# Mutating a nanobody against a Hyphomicrobiales DUF4258 protein

The target was a DUF4258 domain-containing protein from Hyphomicrobiales: MSNILRRVQTLVRSGDYIVSRHGFRELAADDIVAEEALGGIEAAFVVEEYLESRKEPSVLVLQYDRGGRPIHVMWGVPRNAGRPAILVTAYRPAPERWSNDFKRRLK

The starting binder was a nanobody (VHH): EVQLQASGGGLVQAGGSLRLSCAASRSYSIIYEIGWYRQAPGKQRELVASITADGTKDYPDSVKGRFAISRDNAENTVYLQMNSLKPEDTAVYYCNTRTFSDKEFWGQGTQVTVSS

Computed backbone of the complex, before any changes:
Amino acid sequence: MSNILRRVQTLVRSGDYIVSRHGFRELAADDIVAEEALGGIEAAFVVEEYLESRKEPSVLVLQYDRGGRPIHVMWGVPRNAGRPAILVTAYRPAPERWSNDFKRRLK
Amino acid sequence: EVQLQASGGGLVQAGGSLRLSCAASRSYSIIYEIGWYRQAPGKQRELVASITADGTKDYPDSVKGRFAISRDNAENTVYLQMNSLKPEDTAVYYCNTRTFSDKEFWGQGTQVTVSS
């Protein structure tokens, strides 16, 4: 189990999260309902982790919307404060850039 | 939108060094890959350095060992250190970013001129 994913799940469960301005625009651009991105975190699969950031360690996860379509969501947690969880970006992964299960970057 | 501002170009003698900078208007947390490209008159734009969010760097043979890319996530800035410059390195240099959602953004170019 990823430590950063566990932290994000705890924060989201307790309502201690925000959606960044960039995150809102990305959700809208790909017609992703914010509630589905939030609700899907409990069953999310870790795709990549970016733990070397000095300010905001982050995790890219795979989730599925209500129609069973894949979405990628990136969550960050401020290193010093440990809160809130920040939805940094979200998008529907392109089949030409990702493995068939959307868990591995092809390049 | 990601706005990119490239700087550090100029005139230098062969064998000299320059450091280019590319500052992004957004945190590099949304950016997966950053690259430097160059274009000389009458030539196609070519990659000269790239770095991914996981730290993987790539250089063409023409600059390998002479150019080094680095990133400063605290400053939202990427650097290109160019050493042992040659007249054939003369070009307009551009920085480029690709977000995690595969959106691409280009900066304005900065001129590098290497005199013999």

The site spanned the target's strands (including E48, Y50, L60, M74, V88 and Y91), helices (H22, R25, E26 and R97) and loops (including E56 and R105). From the binder's CDR3, F100 lay against Y50, M74 and Y91, S101 and K103 engaged E26, and D102 paired with R97. From CDR1 and CDR2, I30 rested on H22, Y32 on R105 and A53 on Y50.

Numbering is sequential along each chain, with no antibody scheme, and every mutation belongs to the binder. All structures and outcomes here were computed, and none was checked by experiment.

## S29N and D54Y

With S29N and D54Y, binding was predicted to be far poorer than for the starting design. The original residues, in CDR1 and CDR2, had only grazed the target, S29 at E56, M74 and V88, and D54 at Y50. The mutant could not be placed reliably, and such light contacts did not explain the drop.

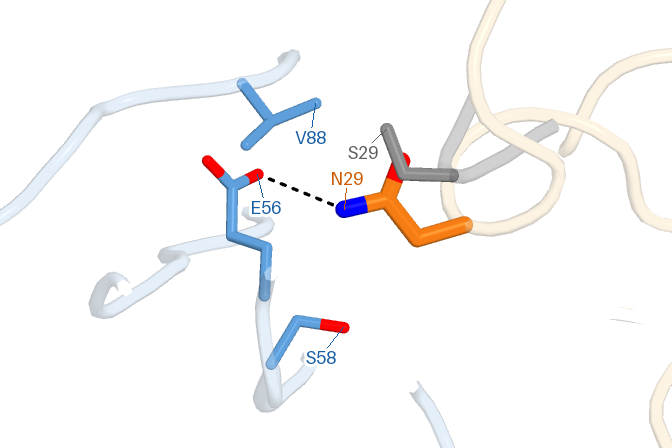
S29N near target E56, S58 and V88, with the old side chain gray, the new one orange and target residues blue. The close-ups each come from a single predicted structure, whose polar contacts are dashed; a bond that most other predictions lack is treated as absent in the text.

## R26Q, Y32V and A53E

R26Q, Y32V and A53E amounted to a probable large impairment relative to the start. No dependable pose emerged. R26 had sat near the like charge of target R25, while Y32 had leaned on R105 and A53 on Y50. Valine may have been too short to cover the arginine, and glutamate too large and charged for alanine's place.

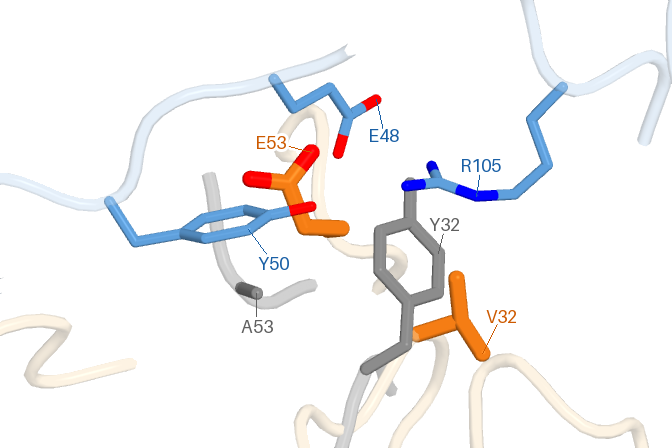
A53E and Y32V with target E48, Y50 and R105.

## Y32S and F100A

For predicted binding, Y32S with F100A was harmful, leaving the start as the running best. The binder adopted a different pose, in which S32 no longer held target R105 and A100 touched Y91 but neither Y50 nor M74. Removing the aromatic rings presumably cost buried surface.

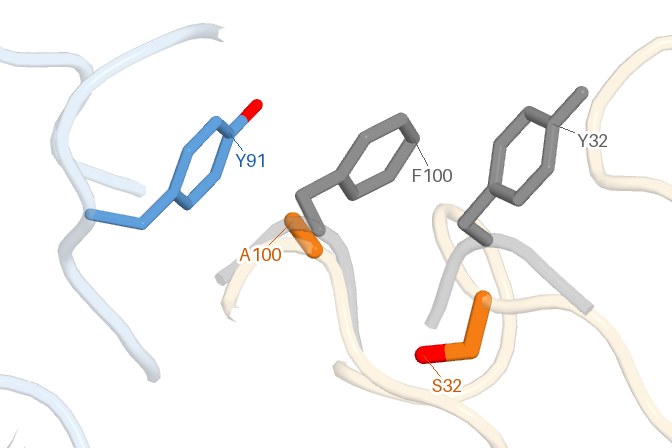
F100A and Y32S with target Y91, the old binder laid onto the new pose.

## R26Q and D54N

Under R26Q and D54N, predicted affinity went up, and this mutant became the running best. Q26 made no lasting contact, but it removed a positive charge from beside target R25. N54 settled against target Y50, which the aspartate had only brushed. Either relief of repulsion or a more easily buried neutral amide could have accounted for the gain.

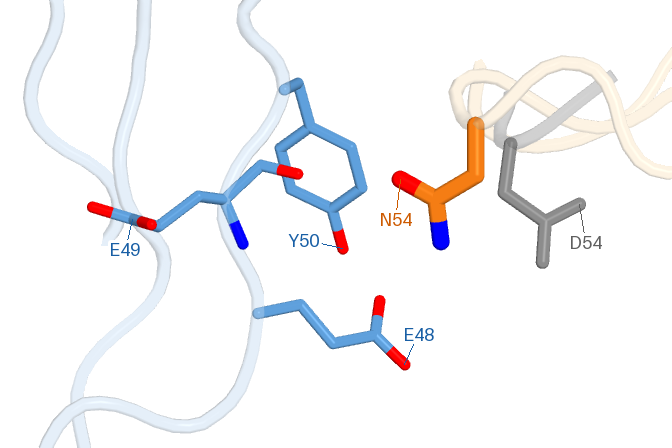
D54N with target E48, E49 and Y50.

## S29Q, Y32W and I34T

Modeled next were S29Q, Y32W and I34T in CDR1, and they appeared to enhance binding. All were carried forward. In the preceding model, S29 had made a backbone hydrogen bond with target R54; the longer glutamine hydrogen-bonded to the side chain and backbone of target E56 and lay against V88. W32 still covered target R105, without the hydrogen bond tyrosine had made there, and position 34 had no stable contact before or after.

Elsewhere, binder N54 left target Y50, and F100 traded a backbone hydrogen bond to Y91 for packing against it. Glutamine's reach offered a plausible explanation, though its effect was not isolated.

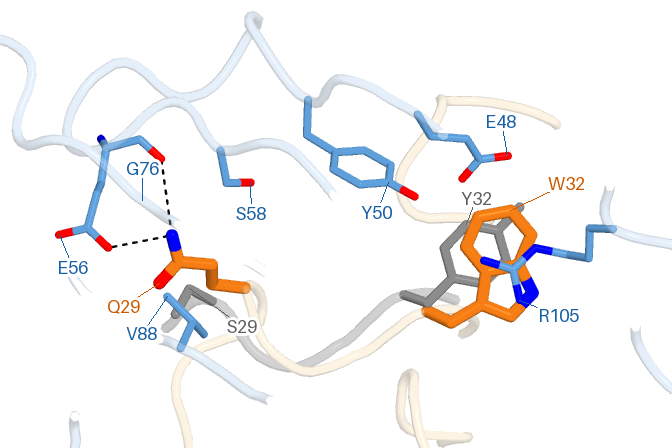
S29Q and Y32W with target residues including E56, V88 and R105.

## R98Y and D102T

Once R98Y and D102T were made in CDR3, binding was expected to be much poorer than for the running best. The mutant had no trustworthy placement. R98 had touched target R97 despite their like charges, while D102 had formed a salt bridge with it. Losing that bridge may have outweighed any relief of repulsion, or tyrosine may have fitted badly.

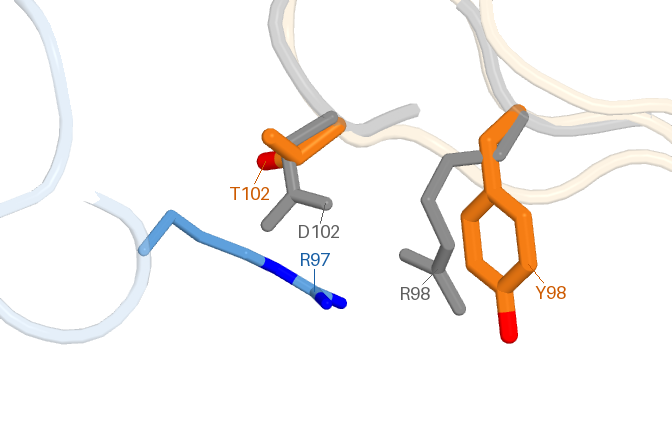
D102T and R98Y with target R97, the mutant laid onto the earlier design's pose.

## S101R and D102M

S101R with D102M was a probable major setback for binding. R101 replaced serine's hydrogen bond to target E26 with salt bridges to E26 and D30, but binder K103 lost its own bridge to E26. M102 lay against target R97 and R105 with no charge to pair with them. Although F100 gained backbone hydrogen bonds, Q29 lost its hold on target V88 and the E56 backbone. The new contacts apparently did not repay those displaced.

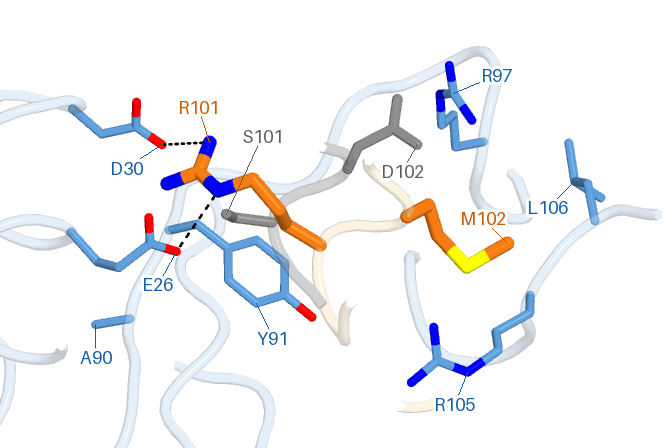
S101R and D102M with target residues including E26, D30, R97 and R105.

## S27T and Y28L

For computed binding, S27T and Y28L were beneficial, and both joined the running best. Neither CDR1 position held a steady contact with the target before or after, so direct interactions did not explain the gain. An effect on the loop carrying binder Q29 and I30 was one possibility.

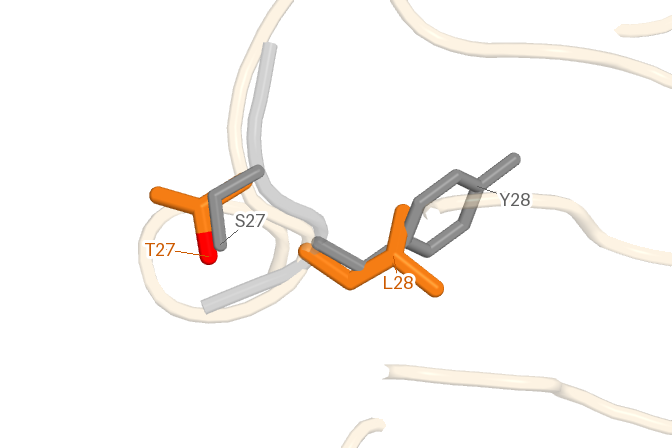
S27T and Y28L, with no target residue close enough to be drawn.

## F100Y and D102E

Under F100Y and D102E, predicted affinity fell steeply. In the running best, F100 nestled among target Y50, L60, M74 and Y91, and binder N54 touched and hydrogen-bonded to target E48. Y100 hydrogen-bonded to E48 and Y50 but kept its packing only with Y91, and N54 lost E48. E102 retained the salt bridge to target R97 and added one to R105. The hydroxyl may have drawn the ring off its hydrophobic seat, though the longer acid could also have contributed.

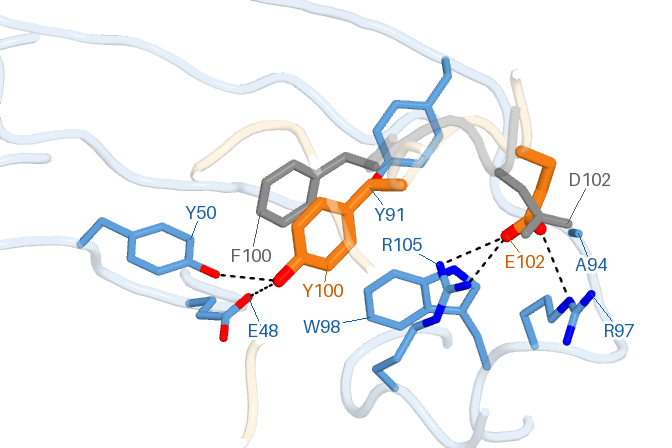
F100Y and D102E with target residues including E48, Y50, Y91, R97 and R105.

## I30Y and S101Y

The next model carried I30Y and S101Y, which appeared to impair binding severely. I30 had rested on target H22, and S101 had hydrogen-bonded to E26 while lying against Y91. Tyrosine could have crowded either position, but there was no reliable pose to show it.

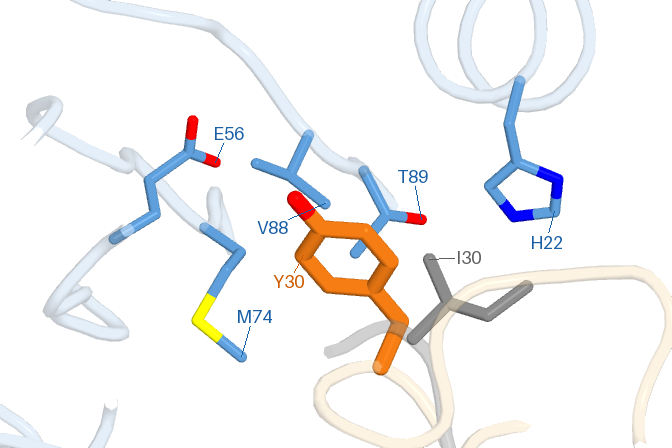
I30Y with target residues including H22, M74 and V88, the mutant laid onto the earlier design's pose.

## Q29S and W32Y

With the reversions Q29S and W32Y, binding was predicted to be far weaker. Serine lost the hydrogen bonds to target E56 and only skimmed M74 and V88, whereas Y32 still rested on R105. Binder N54 also lost target E48, and F100 lost L60. Because T34 stayed, the result pointed to Q29, W32 or both as valuable, with the contacts suggesting glutamine.

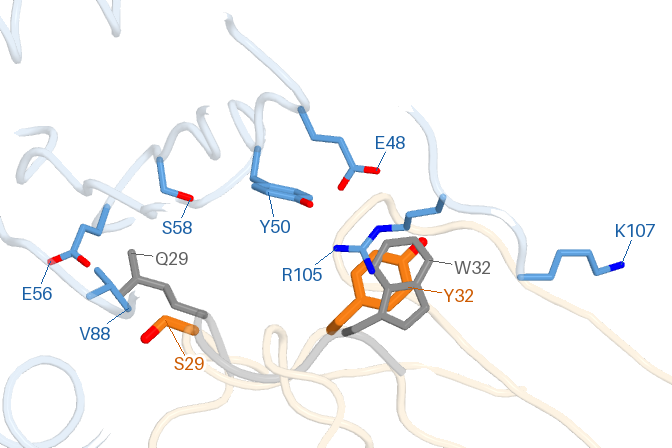
Q29S and W32Y with target residues including E56, V88 and R105.

## N54A and F100L

N54A and F100L came out as a probable heavy loss for binding. The mutant found no convincing position on the target. Alanine could not reproduce the hydrogen bond from N54 to target E48, and leucine, though hydrophobic, lacked the flat ring that had spanned Y50, L60, M74 and Y91. Either loss might have been responsible.

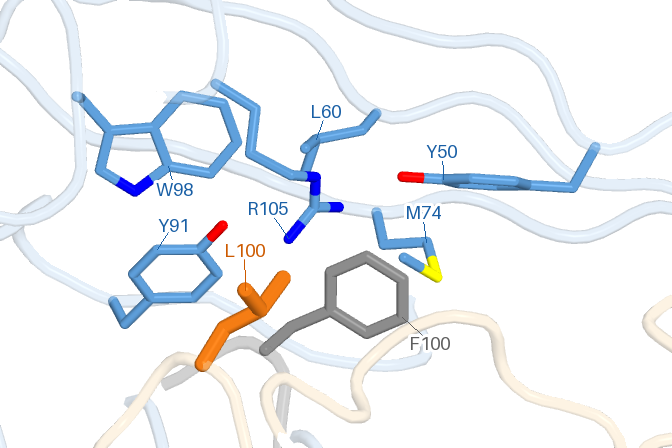
F100L with target residues including Y50, L60, M74 and Y91.

## F100T and S101D

For modeled binding, F100T with S101D was very harmful. The pose was uncertain, but the earlier contacts suggested reasons. Threonine would cover little of the hydrophobic patch under F100, and aspartate would put a negative charge beside target E26, where serine had made a hydrogen bond.

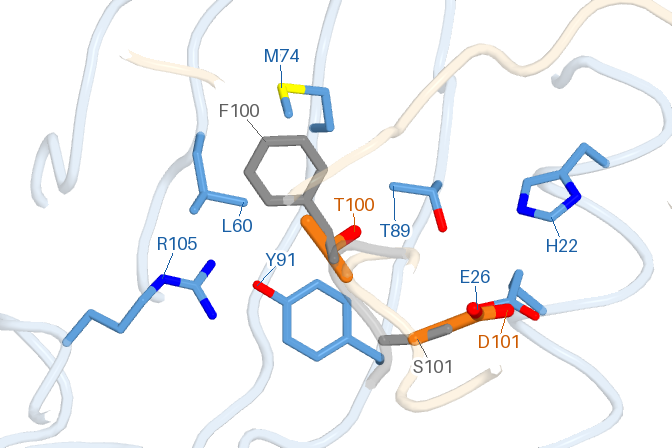
F100T and S101D with target residues including E26, L60, M74 and Y91, the mutant laid onto the earlier design's pose.

## N54R and F100I

Under N54R and F100I, computed affinity dropped sharply. Arginine might have paired with target E48, the asparagine's partner, but it merely brushed R105. I100 kept only Y91 of the phenylalanine's neighbors. The binder shifted, gaining some contacts while Q29 lost V88 and a hydrogen bond to E56, and A53 left Y50. A branched aliphatic side chain seemed a poor stand-in for the ring, though arginine may have shared the blame.

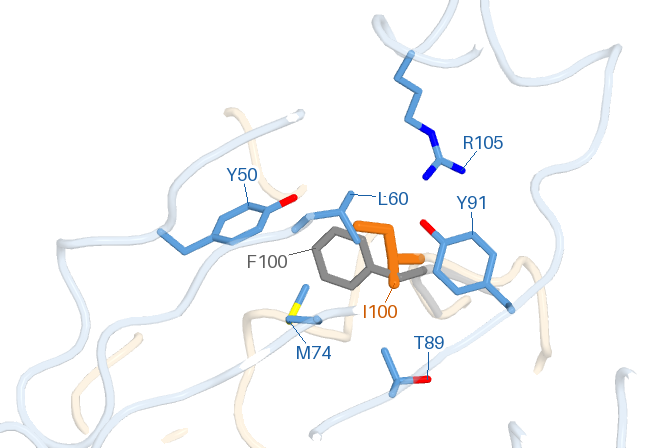
F100I with target residues including Y50, L60, M74 and Y91.

## A53S, F100V and D102T

Modeled together, A53S, F100V and D102T appeared to weaken binding greatly. S53 scarcely reached target Y50, where alanine had packed. V100 kept Y50 and M74 and made backbone hydrogen bonds to Y91 and R105, but no longer packed against L60 or Y91. T102 touched target R97 without a salt bridge. Binder N54 and S101 also lost their hydrogen bonds to E48 and E26, so the damage was plausibly spread across the site, despite new CDR1 contacts.

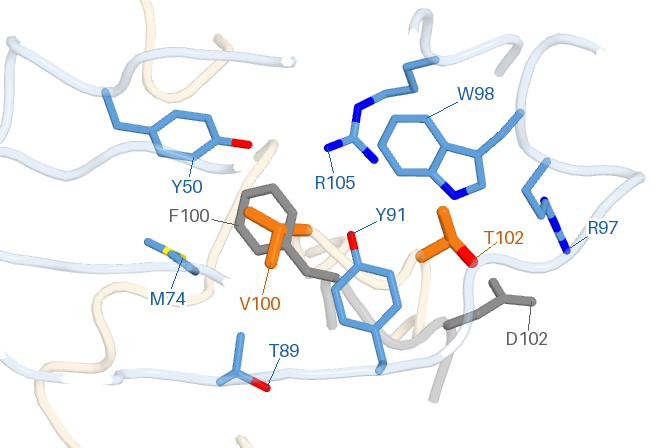
F100V and D102T with target residues including Y50, M74, Y91 and R97.

## Q29S and D102G

With Q29S and D102G in place, binding was expected to be far poorer. Serine again failed to hydrogen-bond to target E56, and glycine gave up the salt bridge and nearly all contact with R97. As in the earlier Q29S mutant, N54 lost target E48 and F100 lost L60, hinting that glutamine helped seat the other loops.

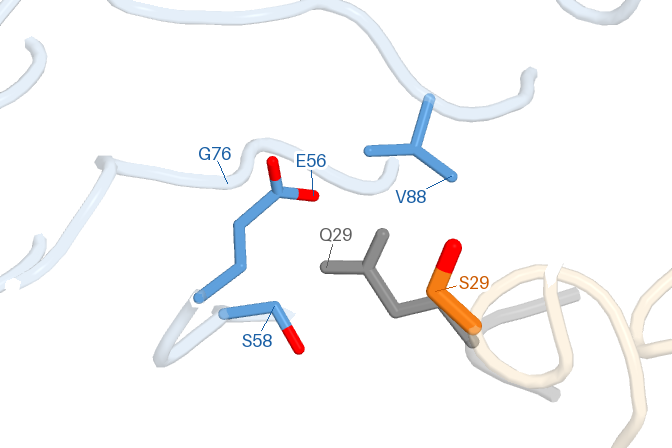
Q29S with target E56, S58, G76 and V88.

## Q29I, A53P and N54R

Q29I, A53P and N54R added up to a probable severe impairment. The binder moved, and I29 kept none of glutamine's contacts. P53 and R54 lay against target R105, whereas their predecessors had engaged Y50 and E48. Despite new contacts elsewhere, I30 left target H22, W32 left R105 and F100 left Y50. Losing the amides or stiffening CDR2 with proline could have prompted the move.

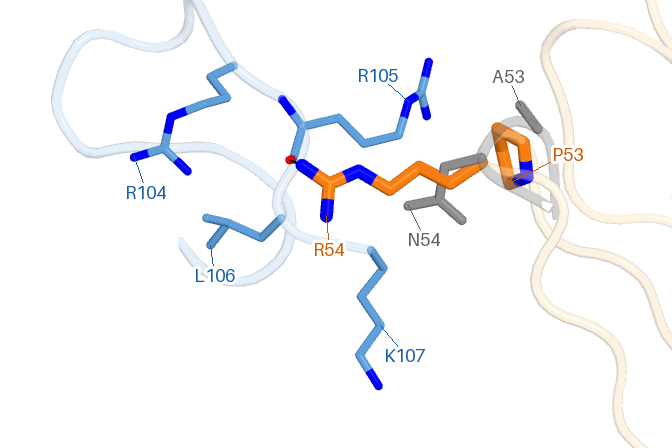
N54R and A53P with target R104, R105, L106 and K107, the old binder laid onto the new pose.

## Q29M, F100L and S101H

For predicted binding, Q29M, F100L and S101H were highly detrimental. No clear binding mode emerged. Methionine had glutamine's reach without its amide for target E56, leucine lacked the ring that had covered the patch around M74, and histidine may have been too bulky for serine's place by E26 and Y91.

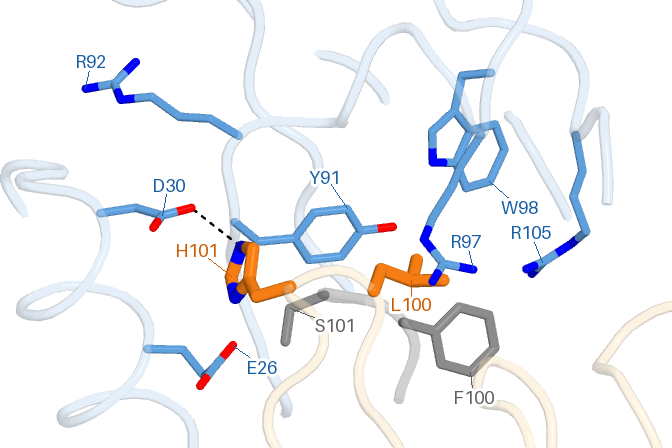
F100L and S101H with target residues including E26, D30 and Y91.

## The final design

The overall best was the mutant that added S27T and Y28L to R26Q, S29Q, Y32W, I34T and D54N. It was predicted to bind far better than the start, and its interface was modeled with confidence.

Its sequence was: EVQLQASGGGLVQAGGSLRLSCAASQTLQIIWETGWYRQAPGKQRELVASITANGTKDYPDSVKGRFAISRDNAENTVYLQMNSLKPEDTAVYYCNTRTFSDKEFWGQGTQVTVSS

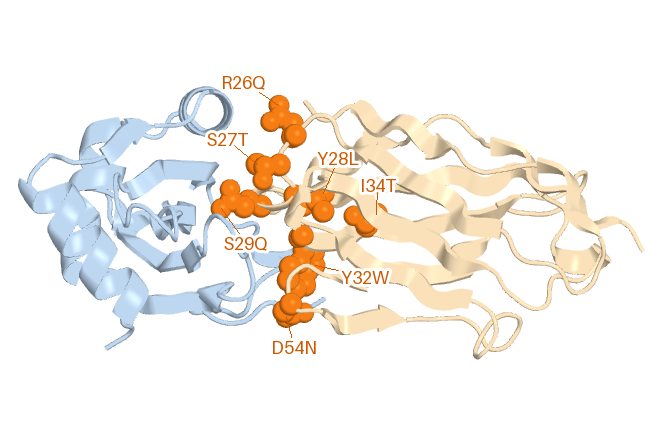
The whole final complex, with the target pale blue, the binder pale orange and side chains that differ from the start as orange spheres.

## What the predictions favored

In the binder's CDR3, the predictions favored phenylalanine at 100 against target Y50, L60, M74 and Y91, a small hydrogen-bonding serine at 101 facing E26, and aspartate at 102 paired with R97. Every mutant that altered these positions fared worse, although each carried more than one mutation. K103 also bridged to target E26 but was never varied.

In CDR1 and CDR2, they favored glutamine at 29, long and polar enough to engage target E56 and V88, together with tryptophan at 32 on R105. The best design also had isoleucine at 30 on H22, a small alanine at 53 on Y50, asparagine at 54 bonded to E48, and a neutral residue at 26 in place of the arginine near R25. T27, L28 and T34 came with improvements but had no evident role in contact.

The changes to avoid, on these predictions, were replacing the ring at 100, even with tyrosine, adding bulk or charge at 101, removing the acid at 102, and giving up the amides at 29 and 54. Extra salt bridges or hydrogen bonds did not rescue mutants that disturbed this arrangement.